Side-chain swaps in a minibinder against a Lachnospiraceae HEAT repeat protein

This site on a HEAT repeat domain-containing protein from Lachnospiraceae poses a problem of mixed chemistry. Its helices and loops present tyrosines and aliphatic side chains among glutamates, amides and backbone groups, so a binder must cover nonpolar surface while compensating any polar group it takes out of water. All structures and effects on binding described here are computed, and none has been tested by experiment.

Target sequence: MALAGDSDKEVRVAAIKGLGKLSENEDALNTLVNMEEDSDADIREAVVTALGDATGSYVETQLSYCLGHEKDPKVLEAARNSLKKIRGEA

Starting minibinder, 89 residues: SMMRVVRLIHLGLGLVYDRYAKSGKFKEAMKAKVDKLQARLDKAPADTKEDKKYKAQMQALLDEAKKNAGDAKKVKKVADFISQIIINA

Computed backbone of the complex, before any changes:
């Protein structure tokens, strides 16, 4: 969790990937949701990708929110892909 | 922002629902979760008219979840209503 707040972007991205693997951990999921508002599109892309690895019906709502509010095209594409993964669509 | 708090409340309810809905411990787990989510809502600043509206809505929904903590179907309805608030924001 602490590494997700690191000043080094590469460290933050690695931490975000690790949080996605902890999909049943509420603190990990809360951290991902908080980081979705990051000013850096690369970080937001990593977050929505990590959410796609989570298991749980509640994650779909978070990805749907992103689709409605995100403007960066690569983040939008990542959010669509993650949503398809959650829904079992390939 | 208040919407971030709304989203975190939705996640908290969903986690307990997914983990405990078919468990004999659902009521206990949901009551404990609602108490934690209440504290989060209480701390949330509500500076704008829109934030105050969301905060009031979330208060009413947490009250309903607590009242019906032993009823997974009713808690699911609360979580689904919050989902609609989030999606329509």
């Amino acid at each position: 969790m602490a590494l997700a707040g690191d000043s080094d972007k590469e460290v933050r991205v690695a931490a975000i990937k690790g949080l996605g693997k902890l999909s049943e951990n509420e603190d990990a999921l809360n951290t991902l949701v908080n980081m979705e508002e990051d000013s850096d599109a690369d970080i937001r892309e990593a977050v929505v990708t990590a959410l796609g690895d989570a298991t749980g019906s509640y994650v779909e709502t978070q990805l749907s929110y992103c689709l409605g509010h995100e403007k960066d095209p690569k983040v939008l594409e990542a959010a669509r892909n993650s949503l398809k993964k959650i829904r079992g669509e390939a | 922002s208040m919407m971030r708090v709304v989203r975190l409340i939705h996640l908290g309810l969903g986690l307990v629902y997914d983990r405990y809905a078919k468990s004999g411990k659902f009521k206990e787990a949901m009551k404990a979760k609602v108490d934690k989510l209440q504290a989060r809502l209480d701390k949330a600043p509500a500076d704008t008219k829109e934030d105050k509206k969301y905060k009031a809505q979330m208060q009413a929904l947490l009250d309903e979840a607590k009242k019906n903590a032993g009823d997974a179907k009713k808690v699911k309805k609360v979580a689904d209503f919050i989902s609609q608030i989030i999606i329509n924001a």

The starting binder meets the target mainly through helices 1 and 4. Each round applies one or more swaps to the running best and is judged against it.

Round 1 makes R4Y/I86F. Binder R4, in helix 1, hydrogen-bonds to target N34 and lies against E37, while I86, in helix 4, rests on target T61 and Y65. The pair is predicted to impair binding and is dropped. The variant cannot be placed reliably on the target, so neither aromatic ring can be singled out as the cause.

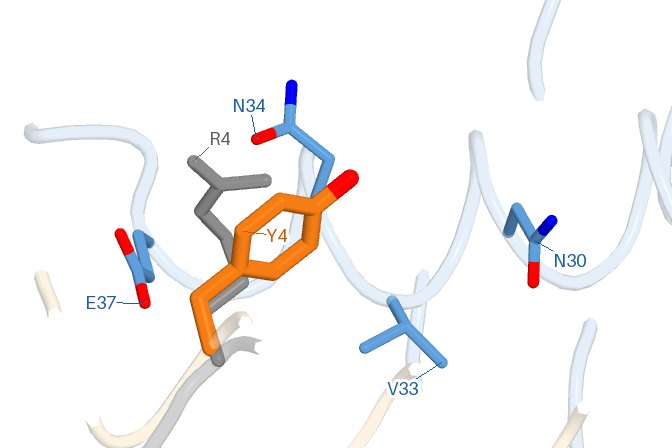
R4Y beside target N30, V33, N34 and E37, with the old side chain gray, the new one orange and target residues blue. In every panel, a dashed line is a polar contact in that particular model; some don't hold up in repeat predictions, and the text doesn't count them.

Round 2 tries K22G at a binder loop position with no lasting target contact. The swap is predicted to be harmless but brings no gain, and the starting design stays. Glycine makes no steady contact either, and although binder I87 leaves target S64, the lysine seems to contribute little.

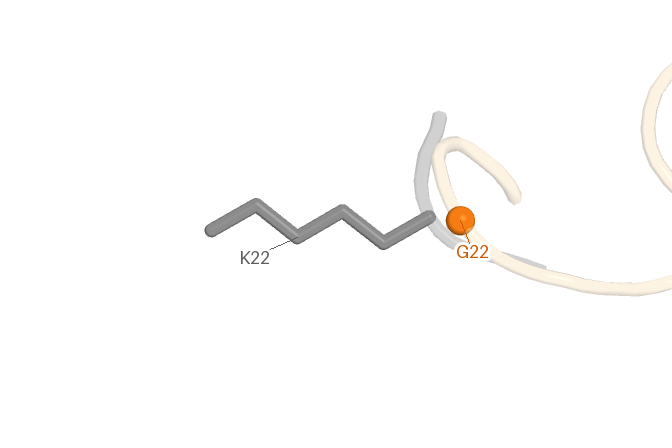
K22G, with no target residue near enough to draw.

In round 3, I87F/A89P alters the binder's C-terminal end, where I87 touches target S64 and the backbone of A89 hydrogen-bonds to target H69. It is predicted to be severely damaging and is discarded. No dependable bound arrangement emerges. Phenylalanine adds bulk and proline restricts the backbone, and either might be responsible.

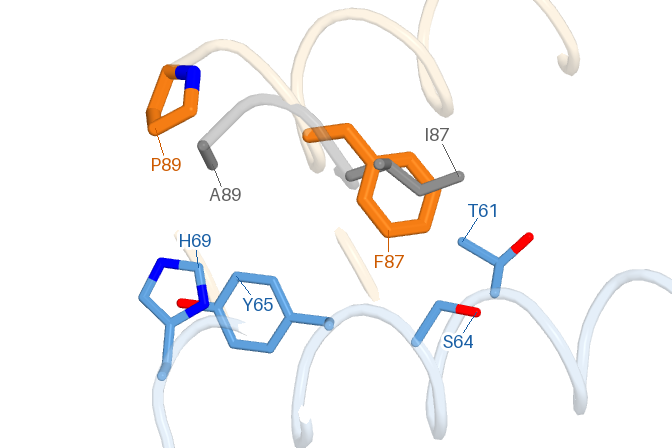
I87F/A89P with target T61, S64, Y65 and H69.

Round 4 introduces H10R in helix 1, replacing a histidine that leans on target Y58 and T61. Predicted binding is essentially unchanged, so the swap is not kept. The arginine stays against Y58 and hydrogen-bonds to target S57. Binder R7 gains a salt bridge to target E37 while binder D18 leaves Y58, which suggests an even trade.

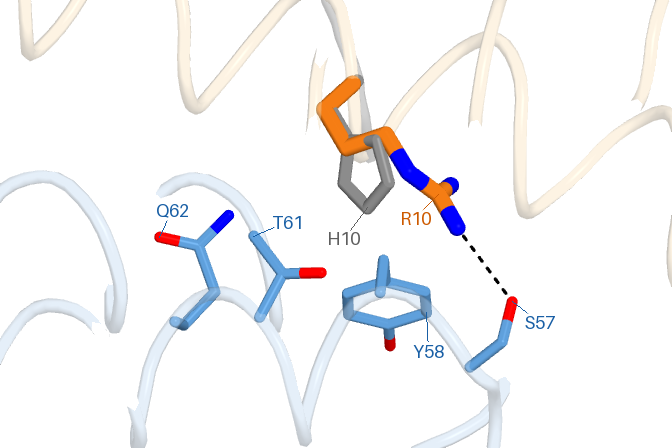
H10R with target S57, Y58, T61 and Q62.

Round 5 makes R4H, removing the arginine that meets target N34 and E37. This is predicted to be tolerated, without displacing the running best. Histidine hydrogen-bonds to both residues and also touches target V33, so a shorter polar side chain can apparently do the same job.

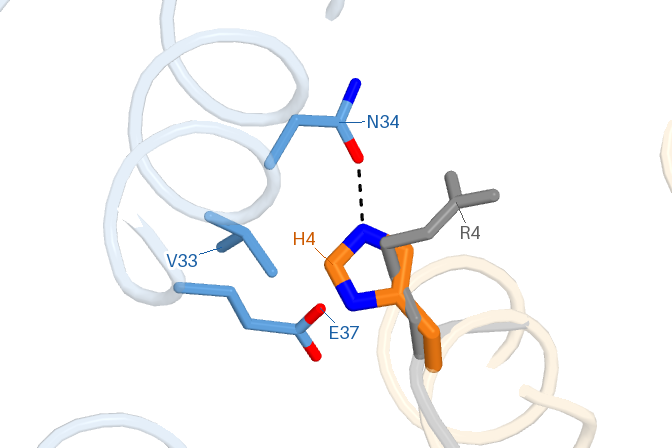
R4H with target V33, N34 and E37.

The swaps of round 6 are L8T/K33N. Binder L8 covers target N30 and V33, and binder K33, in helix 2, forms a salt bridge with target E26. The predicted effect is neutral, and neither is carried forward. T8 keeps only N30, and N33 scarcely reaches E26. Binder K36 now pairs with that glutamate, which may make up for the lost lysine.

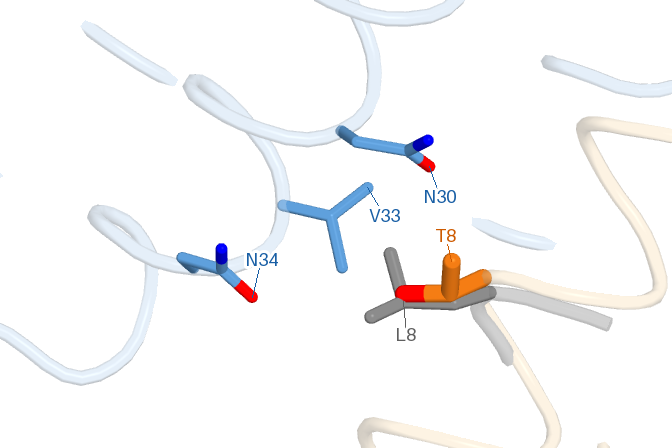
L8T with target N30, V33 and N34.

Round 7 shortens the binder side chain lying on target T61 and Y65 through I86V. The swap is predicted to be harmless, and the running best is unchanged. Valine reaches both residues and shares isoleucine's beta-branched shape, so the extra carbon appears dispensable.

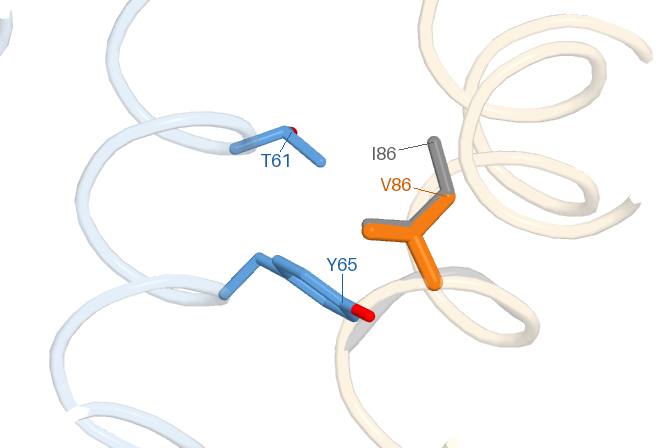
I86V with target T61 and Y65.

Round 8 places L8F/G12Q in helix 1, where L8 sits on target N30 and V33 and G12 only grazes target E26. Binding is predicted to stay about level, and the pair is set aside. F8 touches N30 and Q12 meets E26. Target Y58 gains contact with binder A79 and D80 but loses L11 and D18, so the larger residues seem to redistribute contacts with no net benefit.

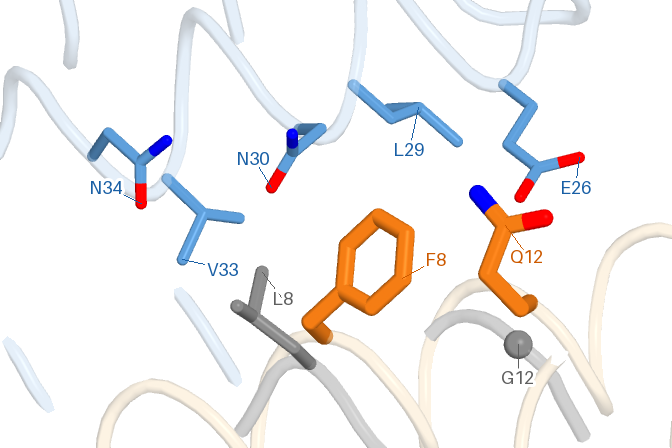
L8F/G12Q with target E26, L29, N30, V33 and N34.

Round 9 makes L11I at a helix 1 position that lies against target L29 and Y58. It is predicted to improve binding and becomes the running best. Isoleucine keeps both partners and adds target Q62. Binder H10 also gains a hydrogen bond to Q62, and L15 reaches target E24 and L29, although D18 and I87 lose contact with target Y58 and S64, respectively. Branching closer to the backbone may seat the helix more snugly at the same side-chain volume.

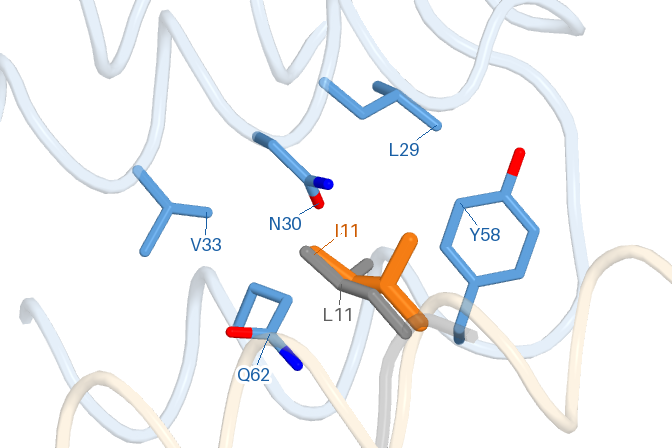
L11I with target L29, N30, V33, Y58 and Q62.

Round 10 applies H10A/L15R. Binder H10 at this stage touches target Y58 and T61 and hydrogen-bonds to Q62, while L15 lies among target E24, E26, L29 and Y58. The pair is predicted to be advantageous and joins L11I in the running best.

R15 hydrogen-bonds to the backbone of target S23, E24 and T55 and rests on E26. A10 merely brushes target Y58, which now meets binder A79 in place of I11. Arginine plausibly suits this acidic corner because its positive guanidinium group can donate hydrogen bonds to loop carbonyls, which a leucine side chain cannot. The smaller residue at position 10 may also free some room, and the two contributions cannot be separated.

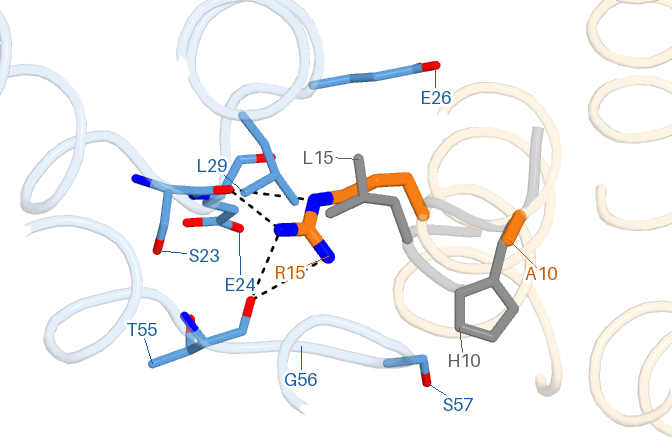
H10A/L15R with target S23, E24, E26, L29, T55, G56 and S57.

In round 11, I86L/A89M replaces the isoleucine on target T61 and Y65 and the terminal alanine, now only skimming target Y65 and H69. The combination is predicted to be very harmful and is rejected. The binder's placement becomes uncertain, leaving no contacts to interpret. Loss of beta branching at position 86 and a longer residue at 89 are both possible causes.

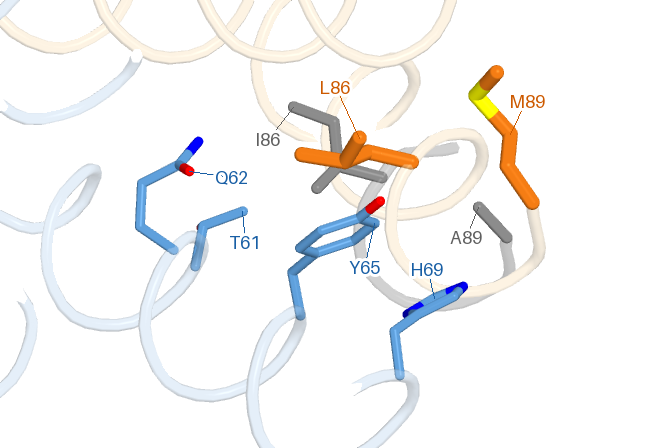
I86L/A89M with target T61, Q62, Y65 and H69.

Round 12 tests A79I in helix 4, where the alanine methyl meets target Y58. It is predicted to impair binding greatly, and alanine stays. Though larger, isoleucine holds no steady target contact. Binder R15 comes against Y58 and loses its hydrogen bonds to the backbone of target S23 and T55, suggesting that bulk at 79 disturbs the fit of helix 1 as well.

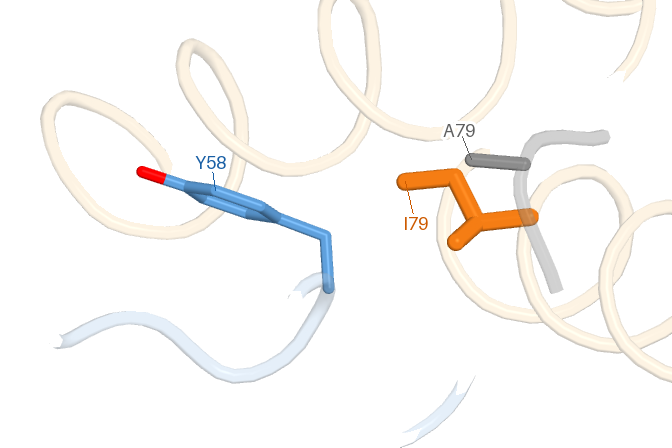
A79I with target Y58.

Round 13 makes A60K in binder helix 3, at a position with no persistent target contact. The swap is predicted to be helpful and enters the running best. Lysine does not engage the target either, so the contacts do not explain the gain. Added positive charge might complement the acidic target, but that is conjecture.

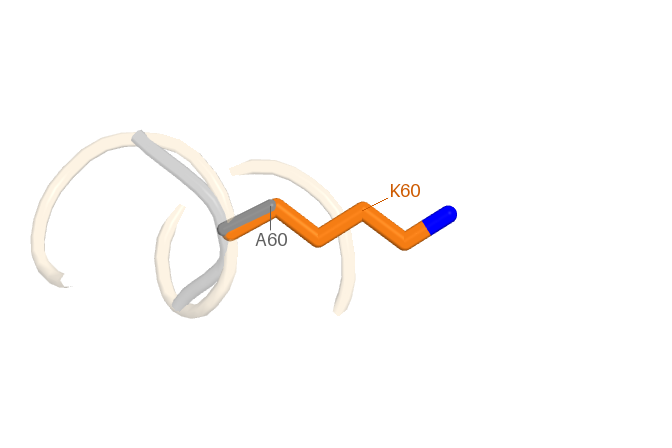
A60K, with no target residue in drawing range.

Round 14 brings F81K to helix 4, replacing a phenylalanine that has no regular partner on the target. Little change in binding is predicted, and the swap is not retained. Lysine likewise stays off the target, which probably explains why so different a side chain is accepted.

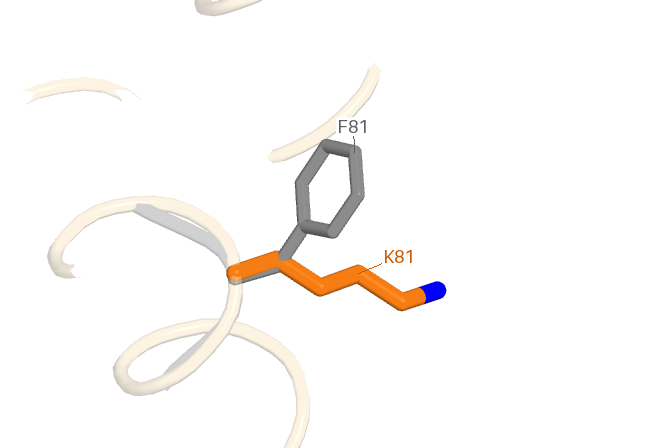
F81K, with no target residue close enough to appear.

Round 15 combines K33R/A79Y. Binder K33 is salt-bridged to target E26, and A79 sits against target Y58. Together the swaps are predicted to be strongly damaging, and both are dropped. R33 preserves the salt bridge, and Y79 touches Y58 and hydrogen-bonds to target T61. However, the backbone of binder D80 loses its hydrogen bond to Y58, S1 loses one to target E37, and D18 no longer rests on target S57. Given round 12, bulk at 79 is the likelier cause, although it is not isolated here.

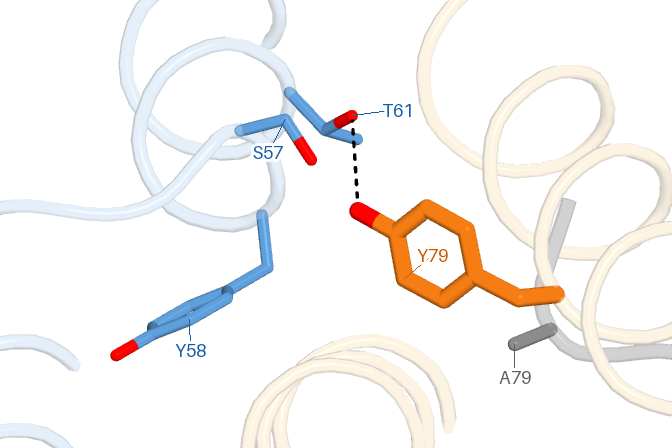
A79Y with target S57, Y58 and T61.

Round 16 reverses a charge in helix 3 with K53E, where the lysine makes no sustained target contact. The reversal is predicted to be tolerated, and the running best stands. Glutamate also finds no partner, and binder S1 loses its hydrogen bond to target E37. Neither that bond nor net charge alone seems decisive, which weakens a simple electrostatic reading of A60K.

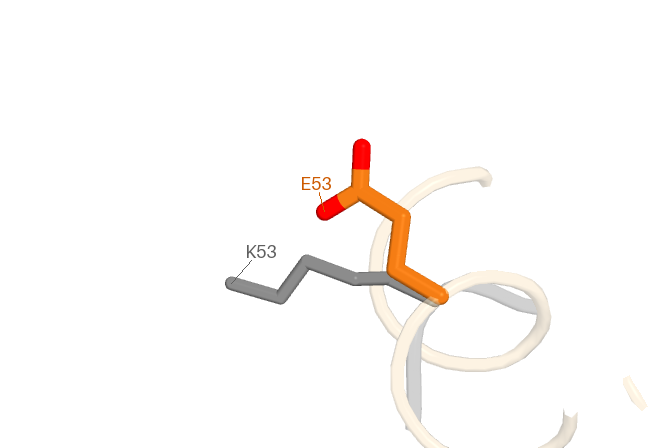
K53E, with no target residue near enough to show.

Round 17 makes R7A in helix 1. The arginine lies across target V33 and Y65, forms a salt bridge with E36 and hydrogen-bonds to Q62. Its removal is predicted to impair binding severely, so R7 remains. The alanine variant has no trustworthy bound position. R7 probably acts as an anchor, matching nonpolar surface with its long stem and polar groups with its charged tip.

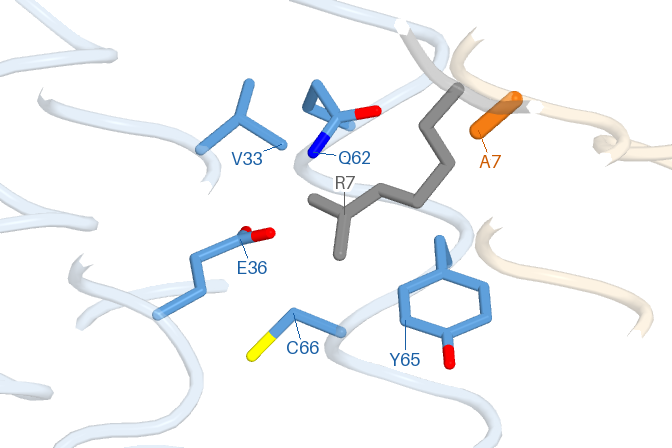
R7A with target V33, E36, Q62, Y65 and C66.

Round 18 tries G14L in helix 1, where glycine makes only glancing contact with target S57 and Y58. The swap is predicted to be highly harmful and is not adopted. Leucine does reach Y58, as do binder I11 and R15, but A79 loses that ring, I11 leaves target V33, and D18 stops resting on S57. The space beside glycine may be room that the tyrosine needs.

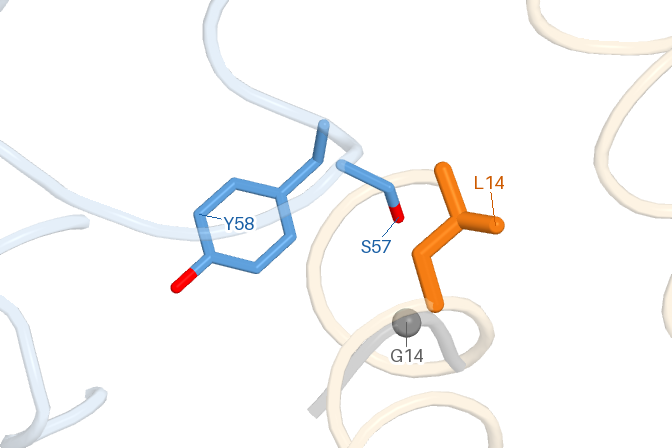
G14L with target S57 and Y58.

The best design overall is the one from round 13. It carries H10A/L11I/L15R/A60K and is predicted to bind far better than the starting design.

Final sequence: SMMRVVRLIAIGLGRVYDRYAKSGKFKEAMKAKVDKLQARLDKAPADTKEDKKYKAQMQKLLDEAKKNAGDAKKVKKVADFISQIIINA

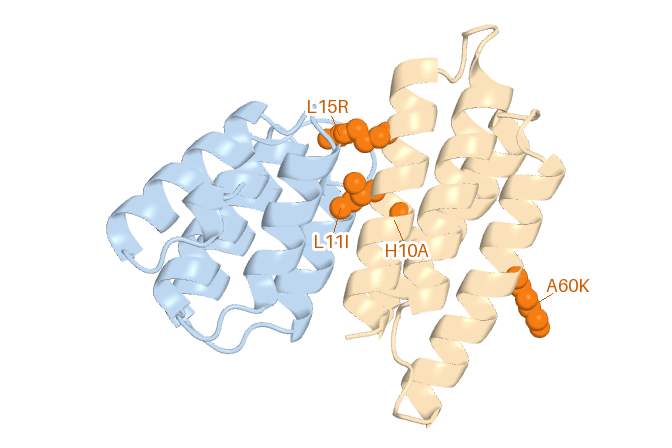
The final complex, with the target pale blue, the binder pale orange and the side chains that differ from the start as orange spheres.

Against this target, the predictions favor a helix 1 with a nonpolar middle flanked by arginines. Binder R7 spans target V33, E36, Q62 and Y65, a beta-branched I11 fits against target L29, V33 and Q62, and R15, introduced together with a small A10, bonds to the target's loop backbone at S23, E24 and T55. Binder D18 adds hydrogen bonding to target S57. On helix 4, they favor alanine at 79 against target Y58, and isoleucine or valine at 86 against target T61 and Y65, with binder D80 and S83 supplying hydrogen bonds to Y58 and T61. Lysine at binder position 60 is favored for reasons the contacts do not reveal.

The predictions leave latitude at binder position 4, where arginine or histidine serves, and for the neutral swaps at 8, 12, 22, 33, 53 and 81. They argue against trimming R7 to alanine, and against the paired swaps R4Y/I86F, I87F/A89P and I86L/A89M, whose individual effects are unresolved. They also disfavor bulk at binder positions 14 and 79, where small residues appear to leave target Y58 the space it needs.